A surface that mixes small nonpolar side chains with many arginines poses an awkward problem: a binder must cover hydrocarbon without stranding the charges beside it. This site on the conserved protein of the DIM6/NTAB family, built from helices, strands and loops, was such a surface. All structures and outcomes here were computed predictions, and none came from experiment.

Target sequence: MNKKKLNYTDCADVVTKSLRRGAFLTTKNGDKVNSMVIGWGHIGRVWELPVFIAYVRDSRYTREMLDANPEFTVNVPVNGYERNAFAICGARSGRDMDKIEAAGLTLVEPEVVSVPGIKEYPLTLECRVLYREEQDASRLPESIRSKFYSVENDDHIAYYGEIVAAYMIED

Starting nanobody (VHH) sequence: QVQLVESGGGLVQAGGSLRLSCAASGIDFIFYTMAWYRQDPGKQRALVARITDEGRIKYDDSVKGRFTISRDNAKNTVHLQMNSLKPEDTAVYYCNARDIITEAFYWGQGTQVTVSS

Modelled complex:
């Protein structure tokens, strides 16, 4: 298994485009690994560092895992989608099941962080959280607030992850 | 485009039952978490019950044991069986779909449930 190193600027357009269909956000706490589907994110530069900003609702299991171990990986589908894996990882809580096994995903050892990547979604960003910020949905225009935050008091937390490794998993 | 249409609301005496139905169109149902919310006059919409594409269910504590949510992915329908109704259950009930990727909420127009004492 090969890992072809990338500069984050060389994959920023692919990452951004792929978020419209979804990507995997993976976290680890002890021996427990969890992946969720994300459709939101920012890739860019702040504090003179390459950063991916992940958005995770307060109620998600991933939020608890990031608070305990502030590292994550992002895996982007460049070879297509597997609809059942997206449905399992997007709709189900990792608190209640091993989503990795249920989705048939293959974990790949990381290069820098403690969190594995996903072989089937080969464009990989390994991230270490620098900063987290709770969104205040009450400050959003009503058209956005009513669409994403209407009733559950379940705002997103923005996790600013320094991209400490970027690569394509190859075989 | 996503469309959600509720039916089955009405007036019922306390202790009675109603079955709400929601027909969804314009979506691939397996990519949506479906739910029922209700809204009391002057209040925000509150979760009543939620069901994932594979049937994982959450109920608000006030309805647990009395209400049952179900979904039929082949027919793109979700139902709420409401038993042992109380006057406190009087509200407008809304069908809700949450896109699991974009996290956007889509809402039906609502159906009135009135429980007389």
């Amino acid at each position: 298994m090969n890992k072809k190193k990338l500069n984050y600027t060389d994959c920023a357009d692919v990452v951004t485009k792929s978020l419209r269909r979804g990507a995997f956000l993976t976290t680890k706490n002890g021996d427990k690994v969890n992946s969720m589907v994300i459709g939101w994110g920012h890739i860019g530069r702040v504090w003179e560092l390459p950063v991916f900003i992940a958005y995770v609702r307060d109620s998600r299991y991933t939020r608890e895992m990031l608070d305990a171990n502030p590292e994550f990986t992002v895996n982007v589908p460049v070879n297509g989608y597997e609809r059942n894996a997206f449905a399992i990882c997007g709709a189900r809580s990792g608190r209640d099941m091993d989503k990795i096994e249920a989705a048939g995903l293959t974990l790949v050892e990381p290069e820098v962080v403690s969190v594995p990547g996903i072989k089937e979604y080969p464009l990989t960003l390994e991230c270490r959280v620098l900063y987290r910020e709770e969104q205040d949905a009450s400050r959003l225009p009503e058209s956005i607030r009513s669409k994403f935050y209407s009733v559950e008091n379940d705002d997103h937390i923005a996790y600013y992850g320094e991209i400490v490794a970027a690569y394509m998993i190859e075989d | 485009q996503v469309q959600l249409v509720e039916s089955g609301g009405g007036l019922v005496q306390a202790g009675g039952s109603l079955r709400l139905s929601c027909a969804a169109s314009g979506i691939d149902f397996i990519f949506y978490t479906m739910a029922w919310y209700r809204q009391d006059p002057g209040k925000q919409r509150a979760l009543v019950a939620r069901i994932t594409d594979e049937g994982r269910i959450k109920y608000d504590d006030s309805v647990k044991g009395r209400f049952t949510i179900s979904r039929d992915n082949a027919k793109n329908t979700v139902h709420l069986q409401m038993n042992s109704l109380k006057p406190e259950d009087t509200a407008v009930y809304y069908c809700n779909a949450r896109d699991i990727i974009t996290e956007a909420f889509y809402w039906g127009q609502g159906t009135q449930v009135t429980v007389s004492s």

Numbering runs sequentially along each chain, without an antibody scheme. Every replacement was made in the binder, and each mutant was compared with the incumbent, the best design up to that point.

## Mutant 1: E103→R

Introduced into the starting design, E103→R in CDR3 produced a predicted loss in binding. Neither version could be placed reliably on the target, so contacts could not explain the cost of this charge reversal. The starting design remained the incumbent.

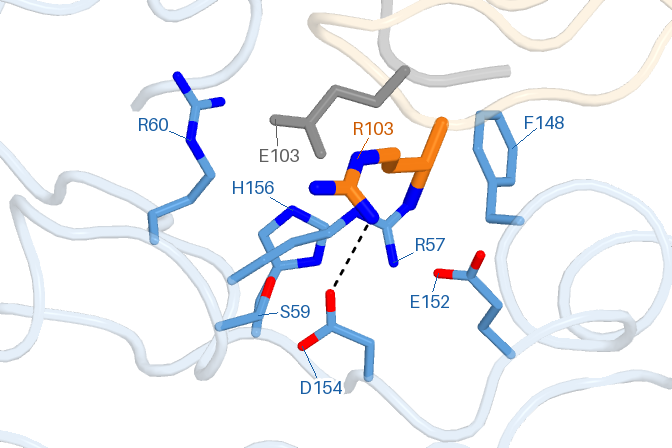
E103→R near target R57, R60 and E152, with the old side chain gray, the new one orange and target residues blue. Each close-up shows one of several predicted models, with close polar atoms joined by dashes; the text follows the consensus of the predictions, so the two can differ.

## Mutant 2: D28→Y, E54→Q, F105→W

With D28→Y in CDR1, E54→Q in CDR2 and F105→W in CDR3, the modelled association seemed to deteriorate. The set removed acidic groups and added aromatic bulk, but the binding geometry stayed uncertain and offered no explanation. It was dropped.

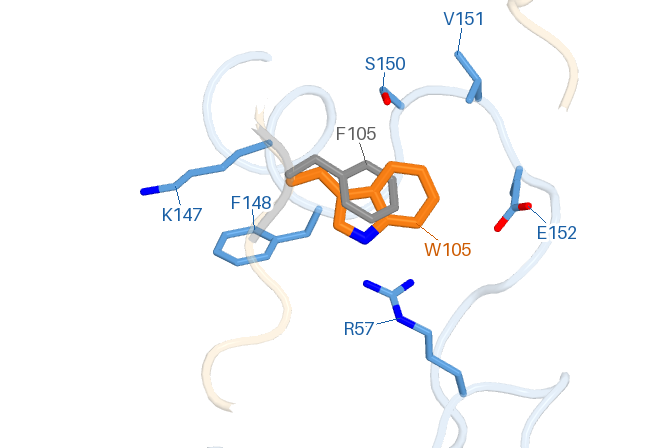
F105→W near target K147, F148 and V151.

## Mutant 3: D53→Y

Against the target, D53→Y in CDR2 made for a far better predicted binder, which became the incumbent. The nanobody now took up a defined position, yet Y53 held no consistent contact with the target. Removing a carboxylate near nonpolar target A87 and A91 may have helped, although the contacts did not establish this.

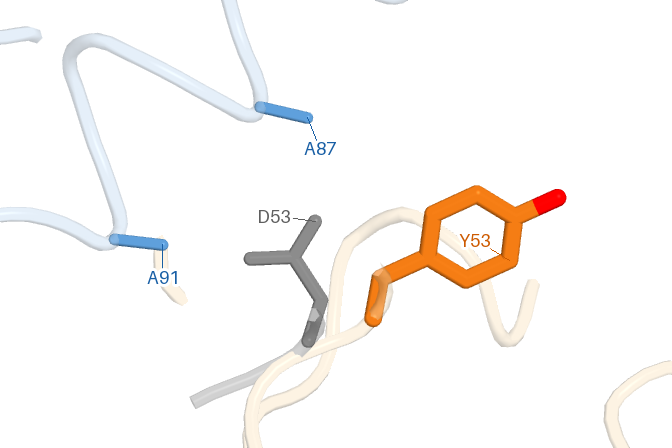
D53→Y near target A87 and A91.

## Mutant 4: I100→V, F105→Y, Y106→K

When CDR3 took on I100→V, F105→Y and Y106→K, engagement was predicted to be severely impaired. The shorter V100 kept target G90 and A91 but lost A87, and K106 gave up the tyrosine's contact with target K147. Y105 reproduced the phenylalanine's contacts, so suspicion fell on the other two replacements, though neither was isolated. The incumbent stood.

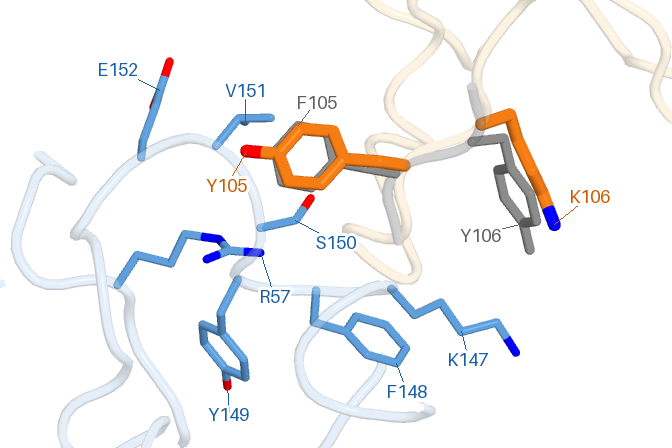
F105→Y and Y106→K near target K147, F148 and V151.

## Mutant 5: I100→S

Introduced alone into the incumbent, I100→S produced a large loss in predicted binding and was discarded. Isoleucine had covered target A87, G90 and A91, whereas serine reached only A91. Neighbouring binder I101 also left target R21. A small polar side chain was probably poor cover for this nonpolar helical face.

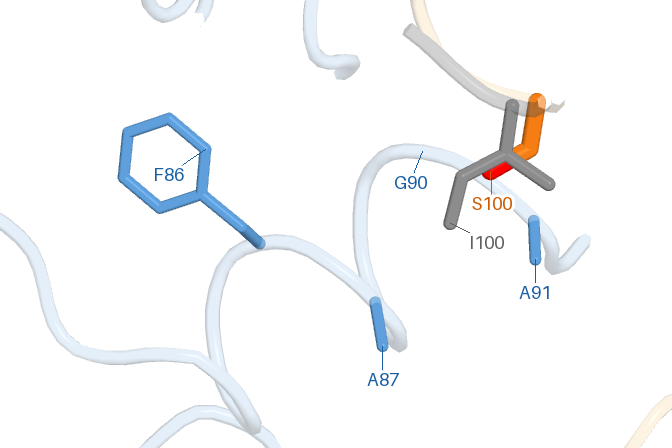
I100→S near target F86, A87, G90 and A91.

## Mutant 6: I100→W

With I100→W, the computed association seemed to weaken, and isoleucine stayed. Tryptophan retained target A87, G90 and A91 and added V37 and F86, but binder I101 lost its own contact with target V37. The bulky ring may have crowded its neighbour, offsetting the wider coverage.

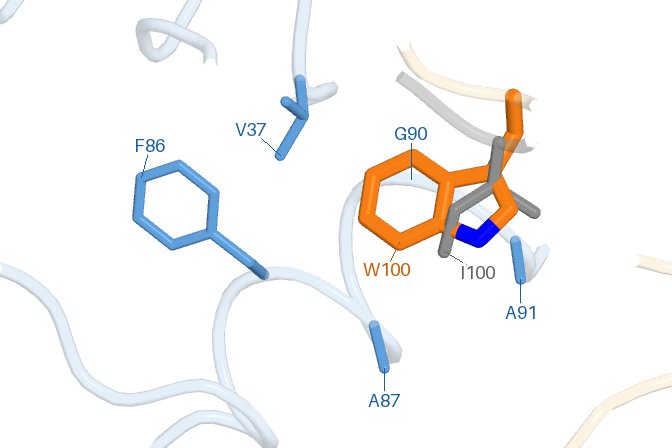
I100→W near target V37, F86, A87, G90 and A91.

## Mutant 7: I101→M, F105→A, Y106→S

Together, I101→M, F105→A and Y106→S in CDR3 made for a far worse predicted binder, which was set aside. In the incumbent, I101 lay against target R21 and V37, F105 against target F148 and V151, and Y106 against target K147. The mutant had no dependable placement at all. Stripping out the aromatic rings was a plausible cause, but could not be separated from the methionine.

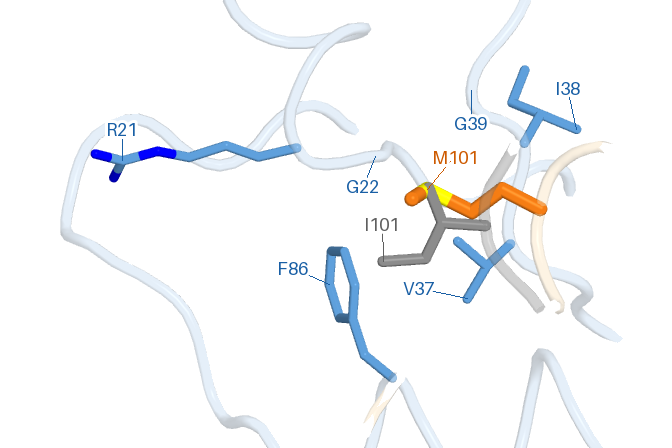
I101→M near target R21, V37 and G39.

## Mutant 8: D28→E, F31→E, I100→L

Once the binder took on D28→E and F31→E in CDR1, along with I100→L, its expected engagement was impaired. E28 lost the salt bridge to target R83 despite keeping its charge. F31 had rested on target Y81 and R83, while E31 only grazed Y81, and L100 no longer reached target G90. Any of these losses could have mattered, and the incumbent was kept.

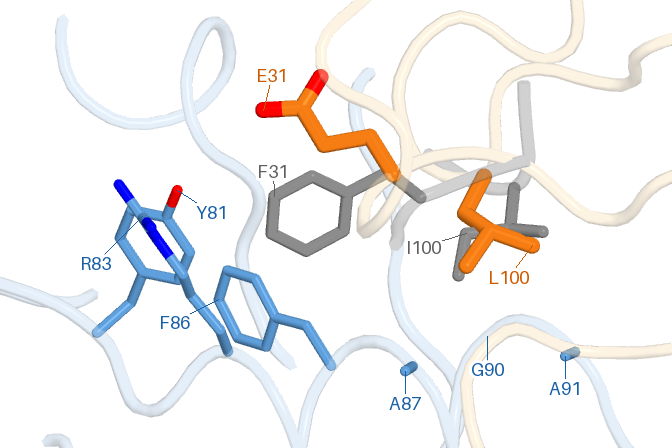
I100→L and F31→E near target Y81, R83, A87 and G90.

## Mutant 9: T102→S, F105→H

Introduced into the incumbent's CDR3, T102→S and F105→H produced a predicted gain in binding, and both were carried forward. S102 preserved the backbone hydrogen bond to target W40. H105 kept the backbone pairing with target K147 and the contact with V151, while trading target F148 for a hydrogen bond to E152. Binder R98 also gained a salt bridge to target E152. This polar network may explain the pair's advantage.

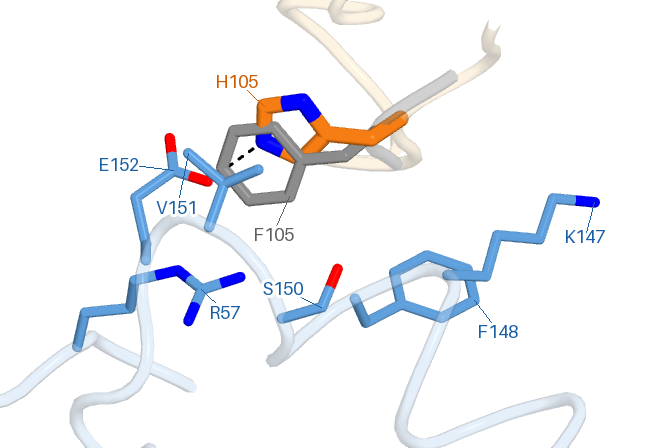
F105→H near target K147, F148, V151 and E152.

## Mutant 10: S102→T, Y106→I

With S102→T and Y106→I, the modelled association seemed to deteriorate sharply, and neither was retained. The restored threonine still bonded to target W40, but I106 lost the contact with target K147, and the bridge from binder R98 to target E152 disappeared. Either replacement could have unsettled the loop.

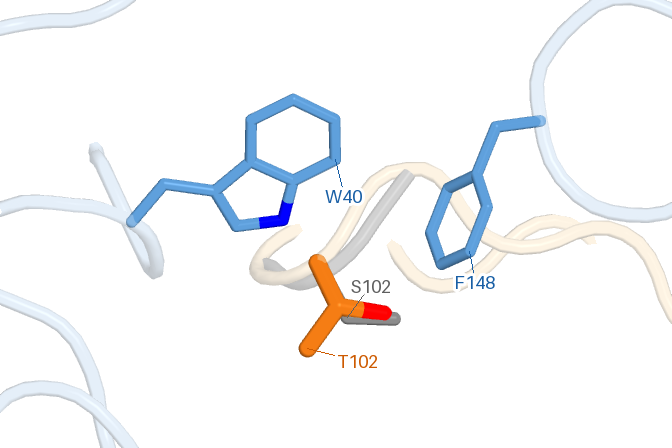
S102→T near target W40 and F148.

## Mutant 11: R98→W, E103→S

Against the target, R98→W and E103→S in CDR3 made for a worse predicted binder, leaving the incumbent in place. W98 offered target E152 a hydrogen bond instead of a salt bridge. E103 had paired with target R57 and R60 and bonded to H156, whereas S103 only hydrogen-bonded to R57. Neutral partners apparently served this charged patch less well.

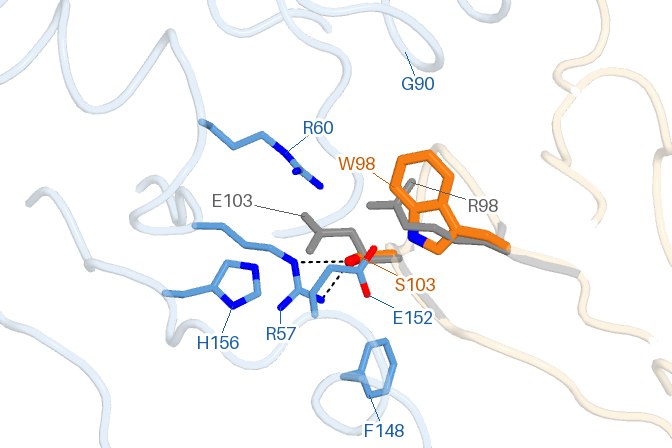
R98→W and E103→S near target R57, R60, E152 and H156.

## Mutant 12: I30→F, T52→I, E54→D

When the binder took on I30→F in CDR1 with T52→I and E54→D in CDR2, its predicted engagement was enhanced, giving a new incumbent. F30 kept target R83 and A87, I52 left target A91 and merely brushed R92, and D54 turned a packing contact with target R92 into a salt bridge. Binder F31 gained target A87, while binder Y53 gained target I88 and A91. Both charge pairing and fuller coverage of the helix may have contributed, and no single replacement could be credited.

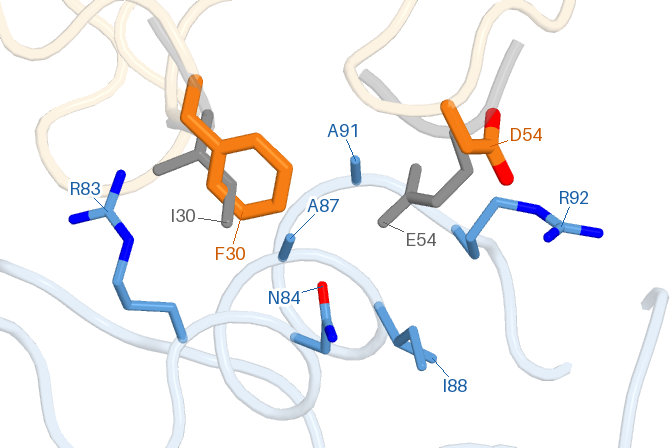
I30→F and E54→D near target R83, A87 and R92.

## Mutant 13: Y53→F

Introduced into the incumbent, Y53→F produced essentially no net change in predicted binding, so tyrosine stayed. Phenylalanine still covered target A87, I88 and A91 and lost only R92. This suggested that the ring mattered more than its hydroxyl.

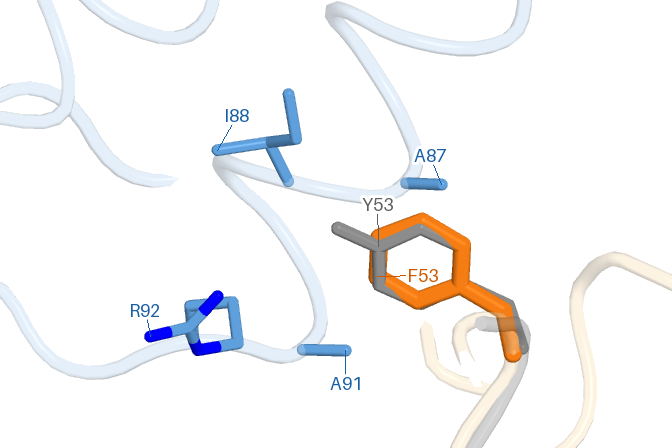
Y53→F near target A87, I88, A91 and R92.

## Mutant 14: Y53→D, H105→Q

With Y53→D and H105→Q, the computed association seemed to worsen greatly, and the pair was dropped. D53 formed a salt bridge with target R92 but abandoned A87, I88 and A91. Q105 kept the backbone bond to target K147 while losing V151 and E152. The new bridge evidently could not offset the combined losses.

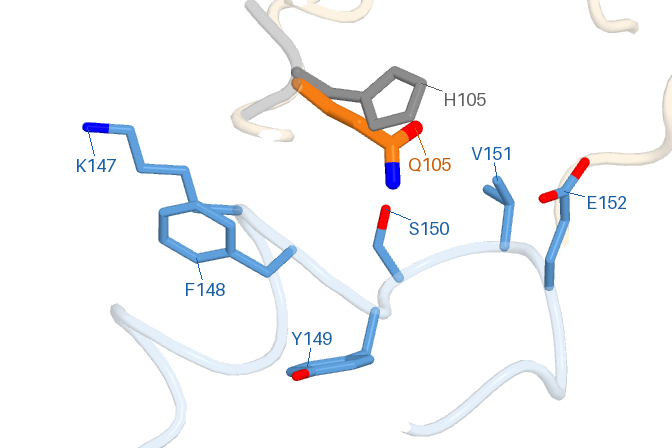
H105→Q near target K147, V151 and E152.

## Mutant 15: Y53→R

On its own, Y53→R made for a worse predicted binder and was not kept. Arginine only skimmed target A87, where tyrosine had spanned A87, I88, A91 and R92. As with aspartate, a charged group seemed a poor substitute for a ring over this mostly nonpolar patch.

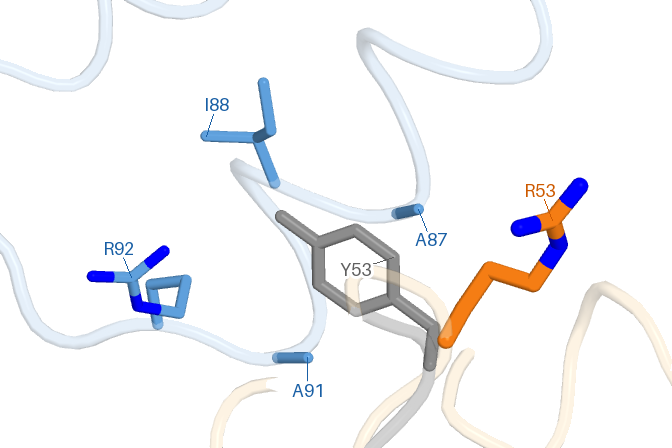
Y53→R near target A87, I88, A91 and R92.

## Mutant 16: F30→I, E103→T, Y106→E

After the binder took on F30→I, E103→T and Y106→E, engagement was predicted to be impaired, and the incumbent held. I30 lost target A87, and E106 scarcely met target K147 despite their opposite charges. T103 hydrogen-bonded to target R57 but gave up the salt bridge there and the bond to target H156. Each replacement's share remained unresolved.

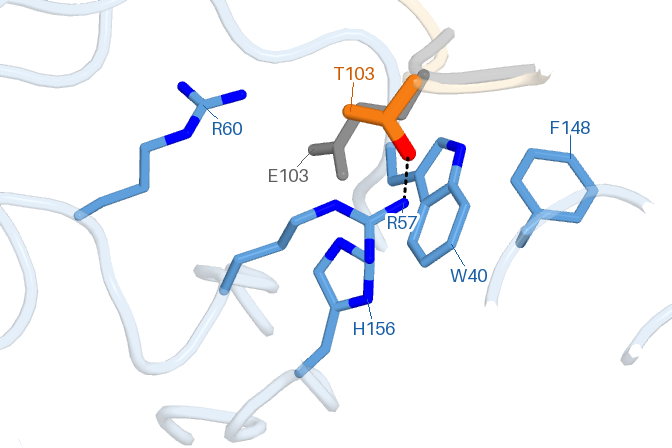
E103→T near target R57, R60 and H156.

## The resulting design

The best design overall was mutant 12, predicted to bind far better than the start. It carried I30→F, T52→I, D53→Y, E54→D, T102→S and F105→H.

Final sequence: QVQLVESGGGLVQAGGSLRLSCAASGIDFFFYTMAWYRQDPGKQRALVARIIYDGRIKYDDSVKGRFTISRDNAKNTVHLQMNSLKPEDTAVYYCNARDIISEAHYWGQGTQVTVSS

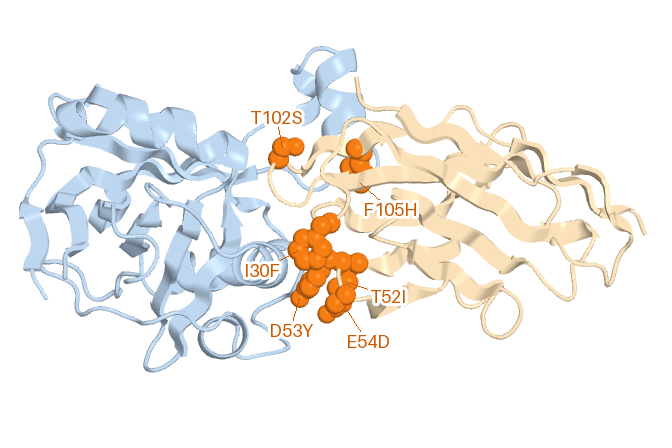
The whole final complex, with the target pale blue, the binder pale orange and side chains that differ from the start as orange spheres.

## What the target wanted

Over the target helix bearing A87, I88, G90 and A91, the predictions favored well-fitted nonpolar cover. Single replacements gave the clearest guidance: an aromatic ring at binder position 53 in preference to either charge, and isoleucine at 100 in preference to serine or tryptophan. Binder F30 and F31 extended that cover.

Around it, they favored matched charges, with binder D28, D54 and E103 facing target R83, R92 and R57 respectively, and binder R98 and the hydrogen-bonding H105 facing target E152. Binder I101 and S102 secured CDR3 through backbone bonds to target G39 and W40, and binder Y106 laid its ring against target K147. These preferences were less certain because they rested mostly on grouped replacements.

The changes to avoid, by these predictions, were charge at binder position 53, shrinking or enlarging I100, neutralizing the salt-bridging residues, and removing the ring at 106, which only ever occurred in losing combinations.